User: The target is a DUF1508 domain-containing protein from Actinomadura: MRFQRYRTSDGQISWRFLTANHRLVALSPQGFPDEEHAAAAIRVVQLNAASASMDFSSDRGGMWTWAMRLEQVVVAISAHPYGRRREADSAAGRFRLQAAEARLDPWVAGRGEQRPRRRPVVLDC

The starting minibinder is: SEEEREEEIKEVVEELRERLRKYYPNAKVFSIKLGDNIFIIIELELKNGEPIVIQYDGDKALENVDEVIDEVLKRAQ

Computed backbone of the complex, before any changes:
């Protein structure tokens, strides 16, 4: 489990939380002006994960998302929706436990938004 | 205004950094805005090499920067 910082298309720096299998679990709710501000935002999540609230929301399609909230401030959000509330609840619980101890990967300039998990199957070589 | 608040926080961050570096030369101090809240994150390297990370509410730091310094130095002992 690890946090990574990356550059979004608007030029800001965001963070993502990844499993050992490189699956997205959580995202920052906003972008930041540089990699050090994004690191500070990660520290807020790590320091407060045990006490933060979890909010669960559903959309019109019945898909569920979670958000970690520190008092009135959303500090982390689920990276993808879940088909059942129980699944979102379990995922939020795992994130809470794992975030506090997760490492922060070194900043790599040029790292962007997560691409498809594997290389595109259609590459012209 | 929100711009004035953010500027005042930057001044507090600079003051914290300057004052804490008298005791901890590698002290790092950042503000981070998350939603409408501003937090101040302080990272120190203790004399034994152990890192500590401390968080303060930005608006409370605006009220009393001396109290923030006193508490940080107390925790770092």

Where do they meet?

Expert: Three binder strands lie against a target helix running through Glu36, Ala40, Arg43, Val44 and Asn48, with the target's Phe32 and Leu70 alongside. All structures and mutation effects here are inferred by computer modelling, not measured.

User: In the binder's first strand, Leu34 rests on target Val44. What does L34S do?

Expert: Predicted affinity decreases sharply, and no reliable bound arrangement emerges. Small, polar serine probably leaves a hydrophobic patch uncovered.

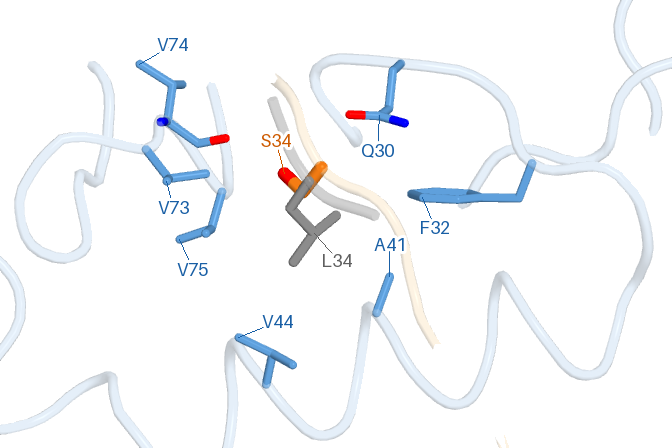
L34S is overlaid on the earlier pose near Phe32 and Val44, with the old side chain gray, the new one orange and target residues blue. The close-ups each come from a single predicted structure, whose polar contacts are dashed; only those that persist from model to model count as bonds in the text.

User: On the same strand, Ile32 contacts the target's Phe32, His37, Ala40 and Ala41. What about I32V?

Expert: It is predicted to be beneficial and becomes the current lead. Valine keeps all those partners except His37. Being one carbon smaller, it may sit more comfortably against the helix.

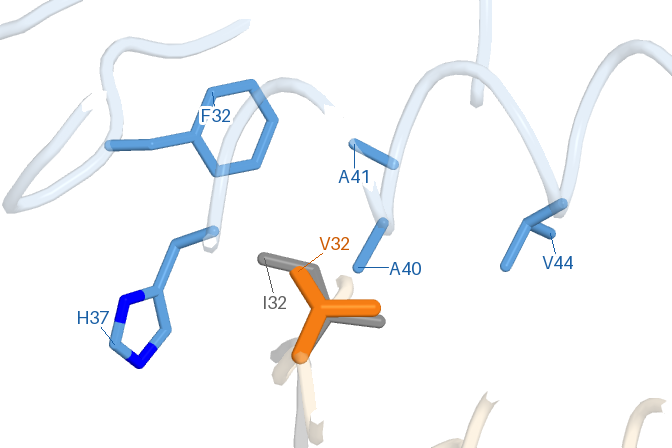
I32V is shown with target Phe32, His37, Ala40 and Ala41.

User: Next, N37L with I54L? Binder Asn37, in the second strand, grazes target Val73, while Ile54, in the third, has no consistent partner.

Expert: Predicted affinity increases, and both mutations carry forward. Leu37 lies against the target's Glu71 and Val73, and Leu54 brushes target Leu47, though binder Phe39 loses target Leu70. Added nonpolar contact plausibly helps, but neither mutation can be credited alone.

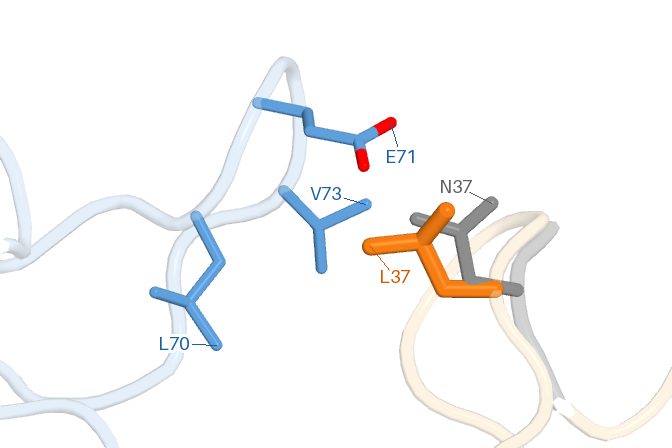
N37L is shown with target Leu70, Glu71 and Val73.

User: Binder Ile41, in the second strand, covers the target's Ala40, Arg43 and Val44. How does I41V fare?

Expert: This candidate is expected to be a weaker binder. Valine retains only Ala40, and nearby contacts shift. In this background, the shorter side chain seems to lack the reach.

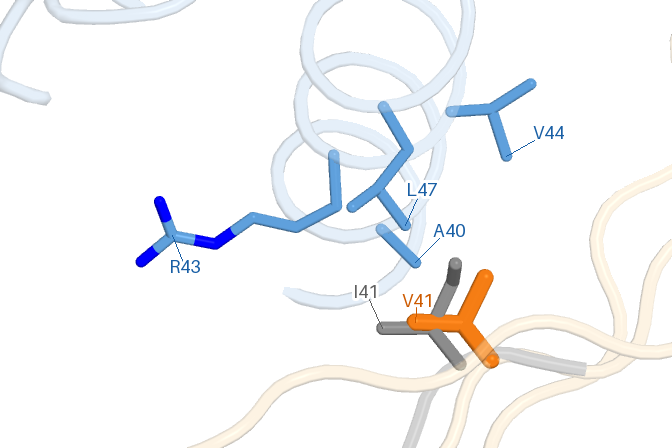
I41V is shown with target Ala40, Arg43 and Val44.

User: Further along, binder Glu43 forms a salt bridge with target Arg43. And E43D?

Expert: It is predicted to be strongly deleterious. Aspartate still forms the bridge, while binder Val32 loses target Phe32. A shorter acid might pull the strands out of position, but the contacts hardly explain so large an effect.

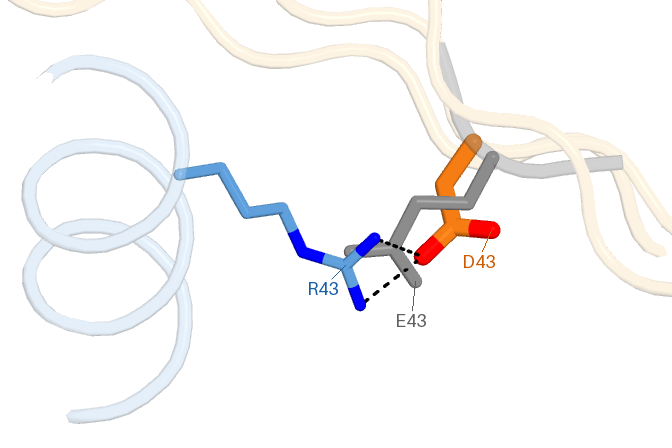
E43D is shown with target Arg43.

User: Val53, in the binder's third strand, leans on that same arginine. What happens with V53Q?

Expert: Predicted affinity decreases. Glutamine still touches target Arg43, so the contacts give no clear reason. Valine's preference for strands may matter.

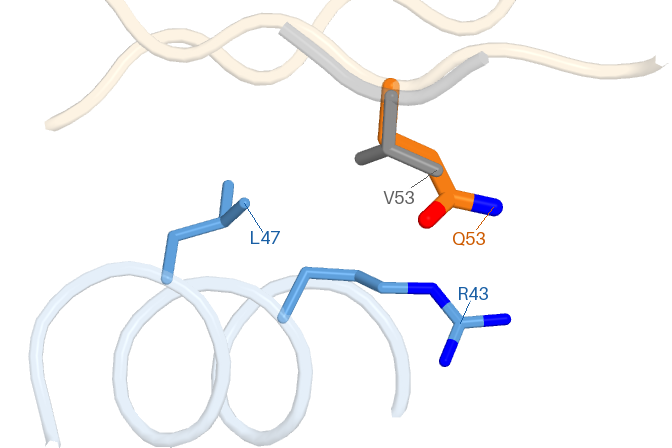
V53Q is shown with target Arg43 and Leu47.

User: What about V32I with L37D? Binder Val32 meets the target's Phe32, Ala40 and Ala41, and Leu37 meets its Glu71 and Val73.

Expert: A much weaker binder is expected. Ile32 regains target His37, while Asp37 puts a negative charge near target Glu71. Repulsion and lost packing probably hurt, on top of undoing the earlier valine gain.

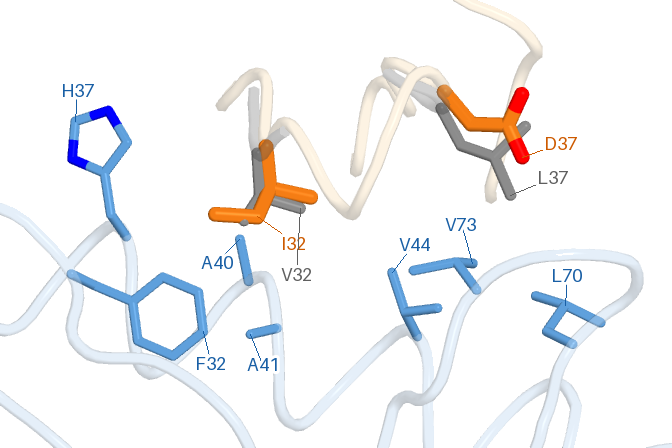
V32I and L37D are shown with target Phe32, His37, Ala40 and Val73.

User: Binder Phe39, in the second strand, sits on target Val44. How about F39Y?

Expert: The mutation is predicted to be deleterious. Tyrosine keeps that contact, leaving the cause uncertain. Its hydroxyl may be poorly accommodated in nonpolar surroundings.

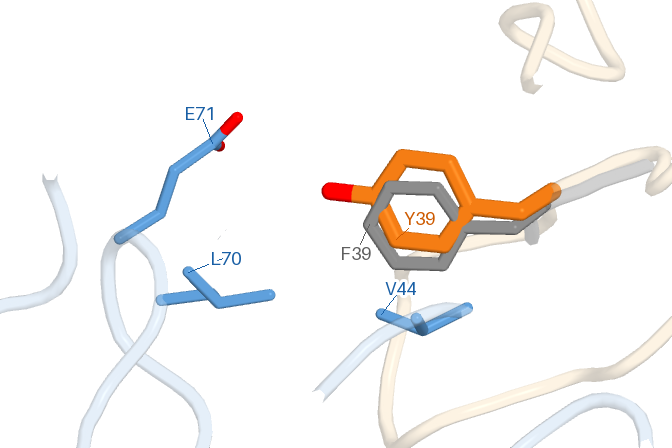
F39Y is shown with target Val44, Leu70 and Glu71.

User: Asp36, in a binder loop, just reaches target Val73. What does D36R do?

Expert: Predicted affinity decreases. Arginine only skims the target's Glu71, Gln72 and Val73, forming no salt bridge. Neighboring residues gain contacts while binder Val32 loses target Phe32, so no single cause stands out.

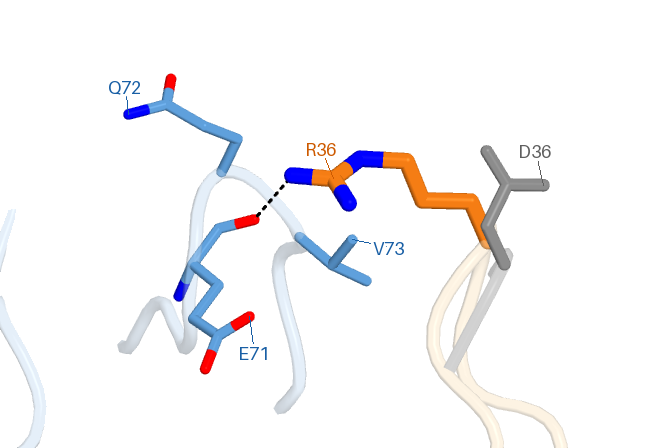
D36R is shown with target Glu71, Gln72 and Val73.

User: And V32Q with I41V? Both binder residues contact target Ala40, with Val32 also on its Phe32 and Ala41, and Ile41 on its Arg43 and Val44.

Expert: The pair is predicted to be highly deleterious, with no dependable placement on the target. I41V alone is less damaging, which suggests that polar glutamine suits this hydrophobic spot poorly.

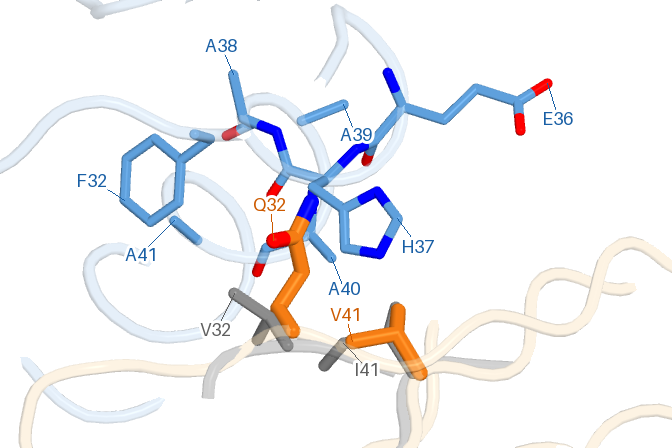
V32Q and I41V are overlaid on the earlier pose near target Phe32, Ala40 and Ala41.

User: What about E43K, at the binder glutamate paired with target Arg43?

Expert: Predicted affinity decreases steeply. Lysine finds no stable partner, and binder Ile41 also loses the arginine, despite new contacts elsewhere. Trading attraction for like-charge repulsion is the likely cause.

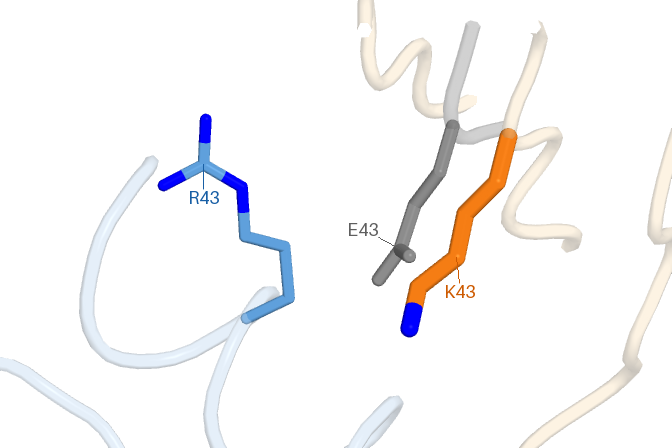
E43K is shown with target Arg43.

User: Binder Leu34 now touches the target's Phe32 as well as Val44. How does L34E fare?

Expert: It is expected to be a far weaker binder, and no convincing complex forms. Together with serine, this suggests the patch needs a nonpolar side chain.

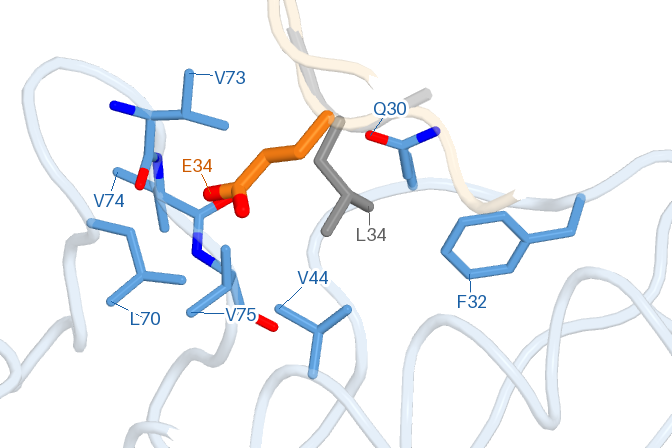
L34E is overlaid on the earlier pose near target Phe32, Val44 and Val73.

User: Next, F30P with I41S? Phe30, in the binder's first strand, lies on target Glu36, and Ile41 spans the target's Ala40, Arg43 and Val44.

Expert: Predicted affinity decreases greatly. Pro30 scarcely reaches target Ala40, Ser41 has no lasting contact, and the salt bridge disappears. Proline may distort the strand while serine removes central packing, but their effects cannot be separated.

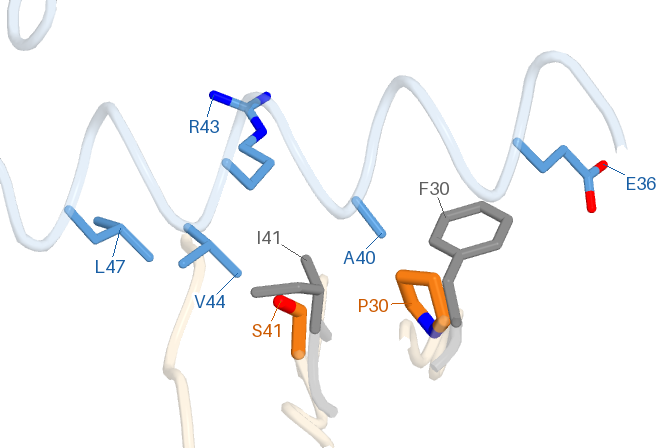
F30P and I41S are shown with target Glu36, Ala40, Arg43 and Val44.

User: And F30V alone, replacing that ring on target Glu36?

Expert: It is predicted to be strongly beneficial, making this candidate the current lead. Valine keeps target Glu36 and adds His37 and Ala40. A compact, strand-favoring side chain probably lets the binder settle closer to the helix.

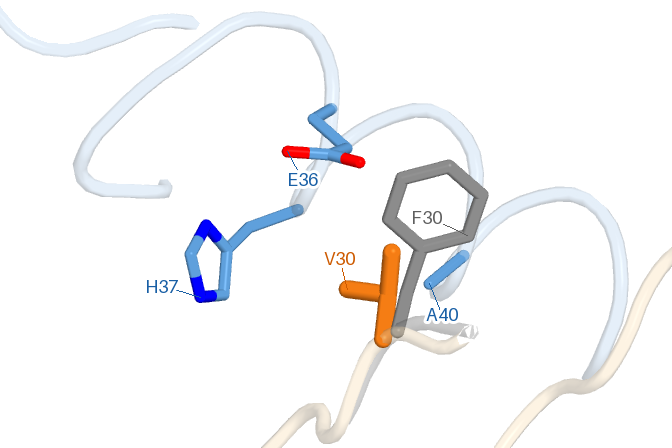
F30V is shown with target Glu36, His37 and Ala40.

User: What about E7R with A27V? Neither Glu7, in the binder's first helix, nor Ala27, in a loop, regularly touches the target.

Expert: The pair is predicted to be neutral and is not kept. Neither replacement engages the target, which likely explains the indifference.

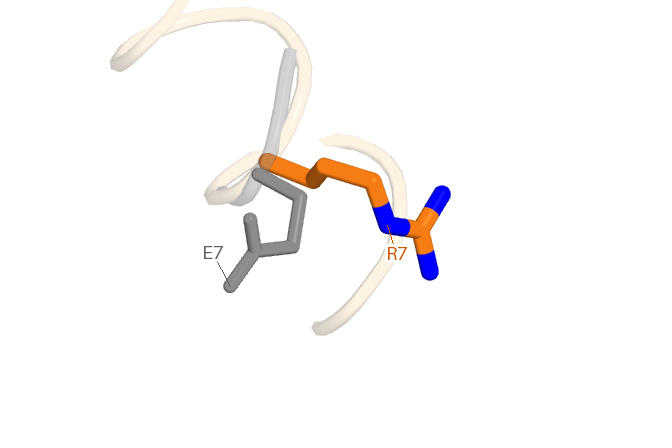
E7R is shown, with no target residue close enough to draw.

User: Gln55, in the binder's third strand, hydrogen-bonds to target Asn48. What does Q55N do?

Expert: A weaker binder is expected. Asparagine rests on target Leu47 instead, apparently too short to make the hydrogen bond.

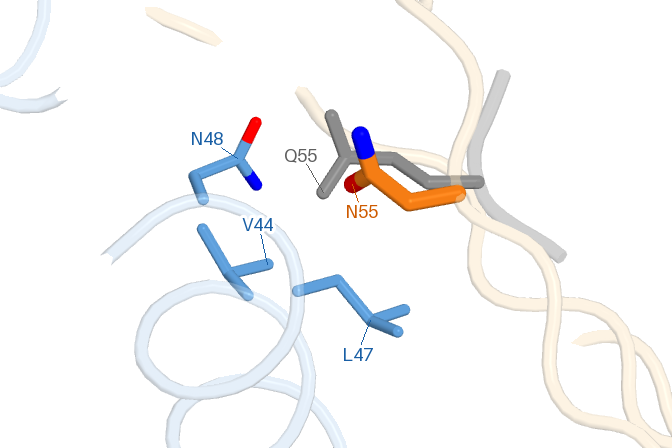
Q55N is shown with target Val44, Leu47 and Asn48.

User: What about I41V in the current lead, where binder Ile41 still covers the target's Ala40, Arg43 and Val44?

Expert: Predicted affinity is essentially unchanged, and isoleucine stays. Valine now holds both Ala40 and Arg43, losing only Val44. Binder Val30 may bring the strands close enough to offset the shorter side chain, so a mutation's effect can depend on its neighbors.

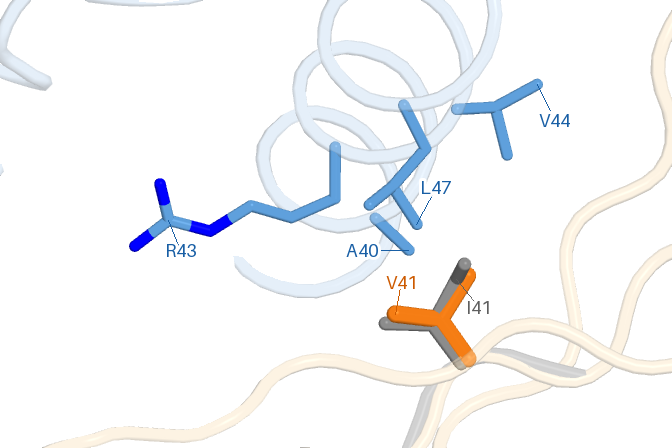
I41V in the Val30 background is shown with target Ala40, Arg43 and Val44.

User: Which design comes out best overall?

Expert: The one carrying F30V, I32V, N37L and I54L, expected to be a much stronger binder than the start, with a confidently modelled interface: SEEEREEEIKEVVEELRERLRKYYPNAKVVSVKLGDLIFIIIELELKNGEPIVLQYDGDKALENVDEVIDEVLKRAQ

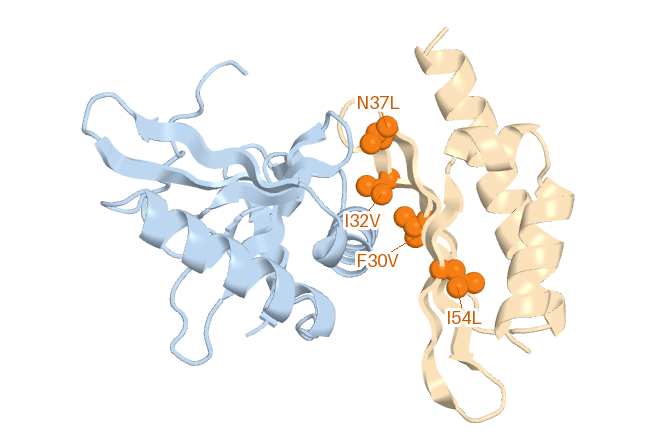
The final complex shows the target in pale blue, the binder in pale orange and the mutated side chains as orange spheres.

User: What does this target want from a binder?

Expert: The predictions favor a close-fitting hydrophobic sheet against the target helix. Compact valines at binder positions 30 and 32 suit the surface around target Ala40. Leu34 and Phe39 cover target Val44, and Ile41 spans the middle, with valine tolerated there alongside Val30. Binder Leu37, introduced together with Leu54, extends the contact to target Val73.

Around that core, they favor binder Glu43 and Val53 against target Arg43, and Gln55 reaching target Asn48. They disfavor shortening that glutamate or glutamine, extra bulk at binder positions 30 and 32, polar groups in the hydrophobic core, and like charges facing the target's Arg43 or Glu71.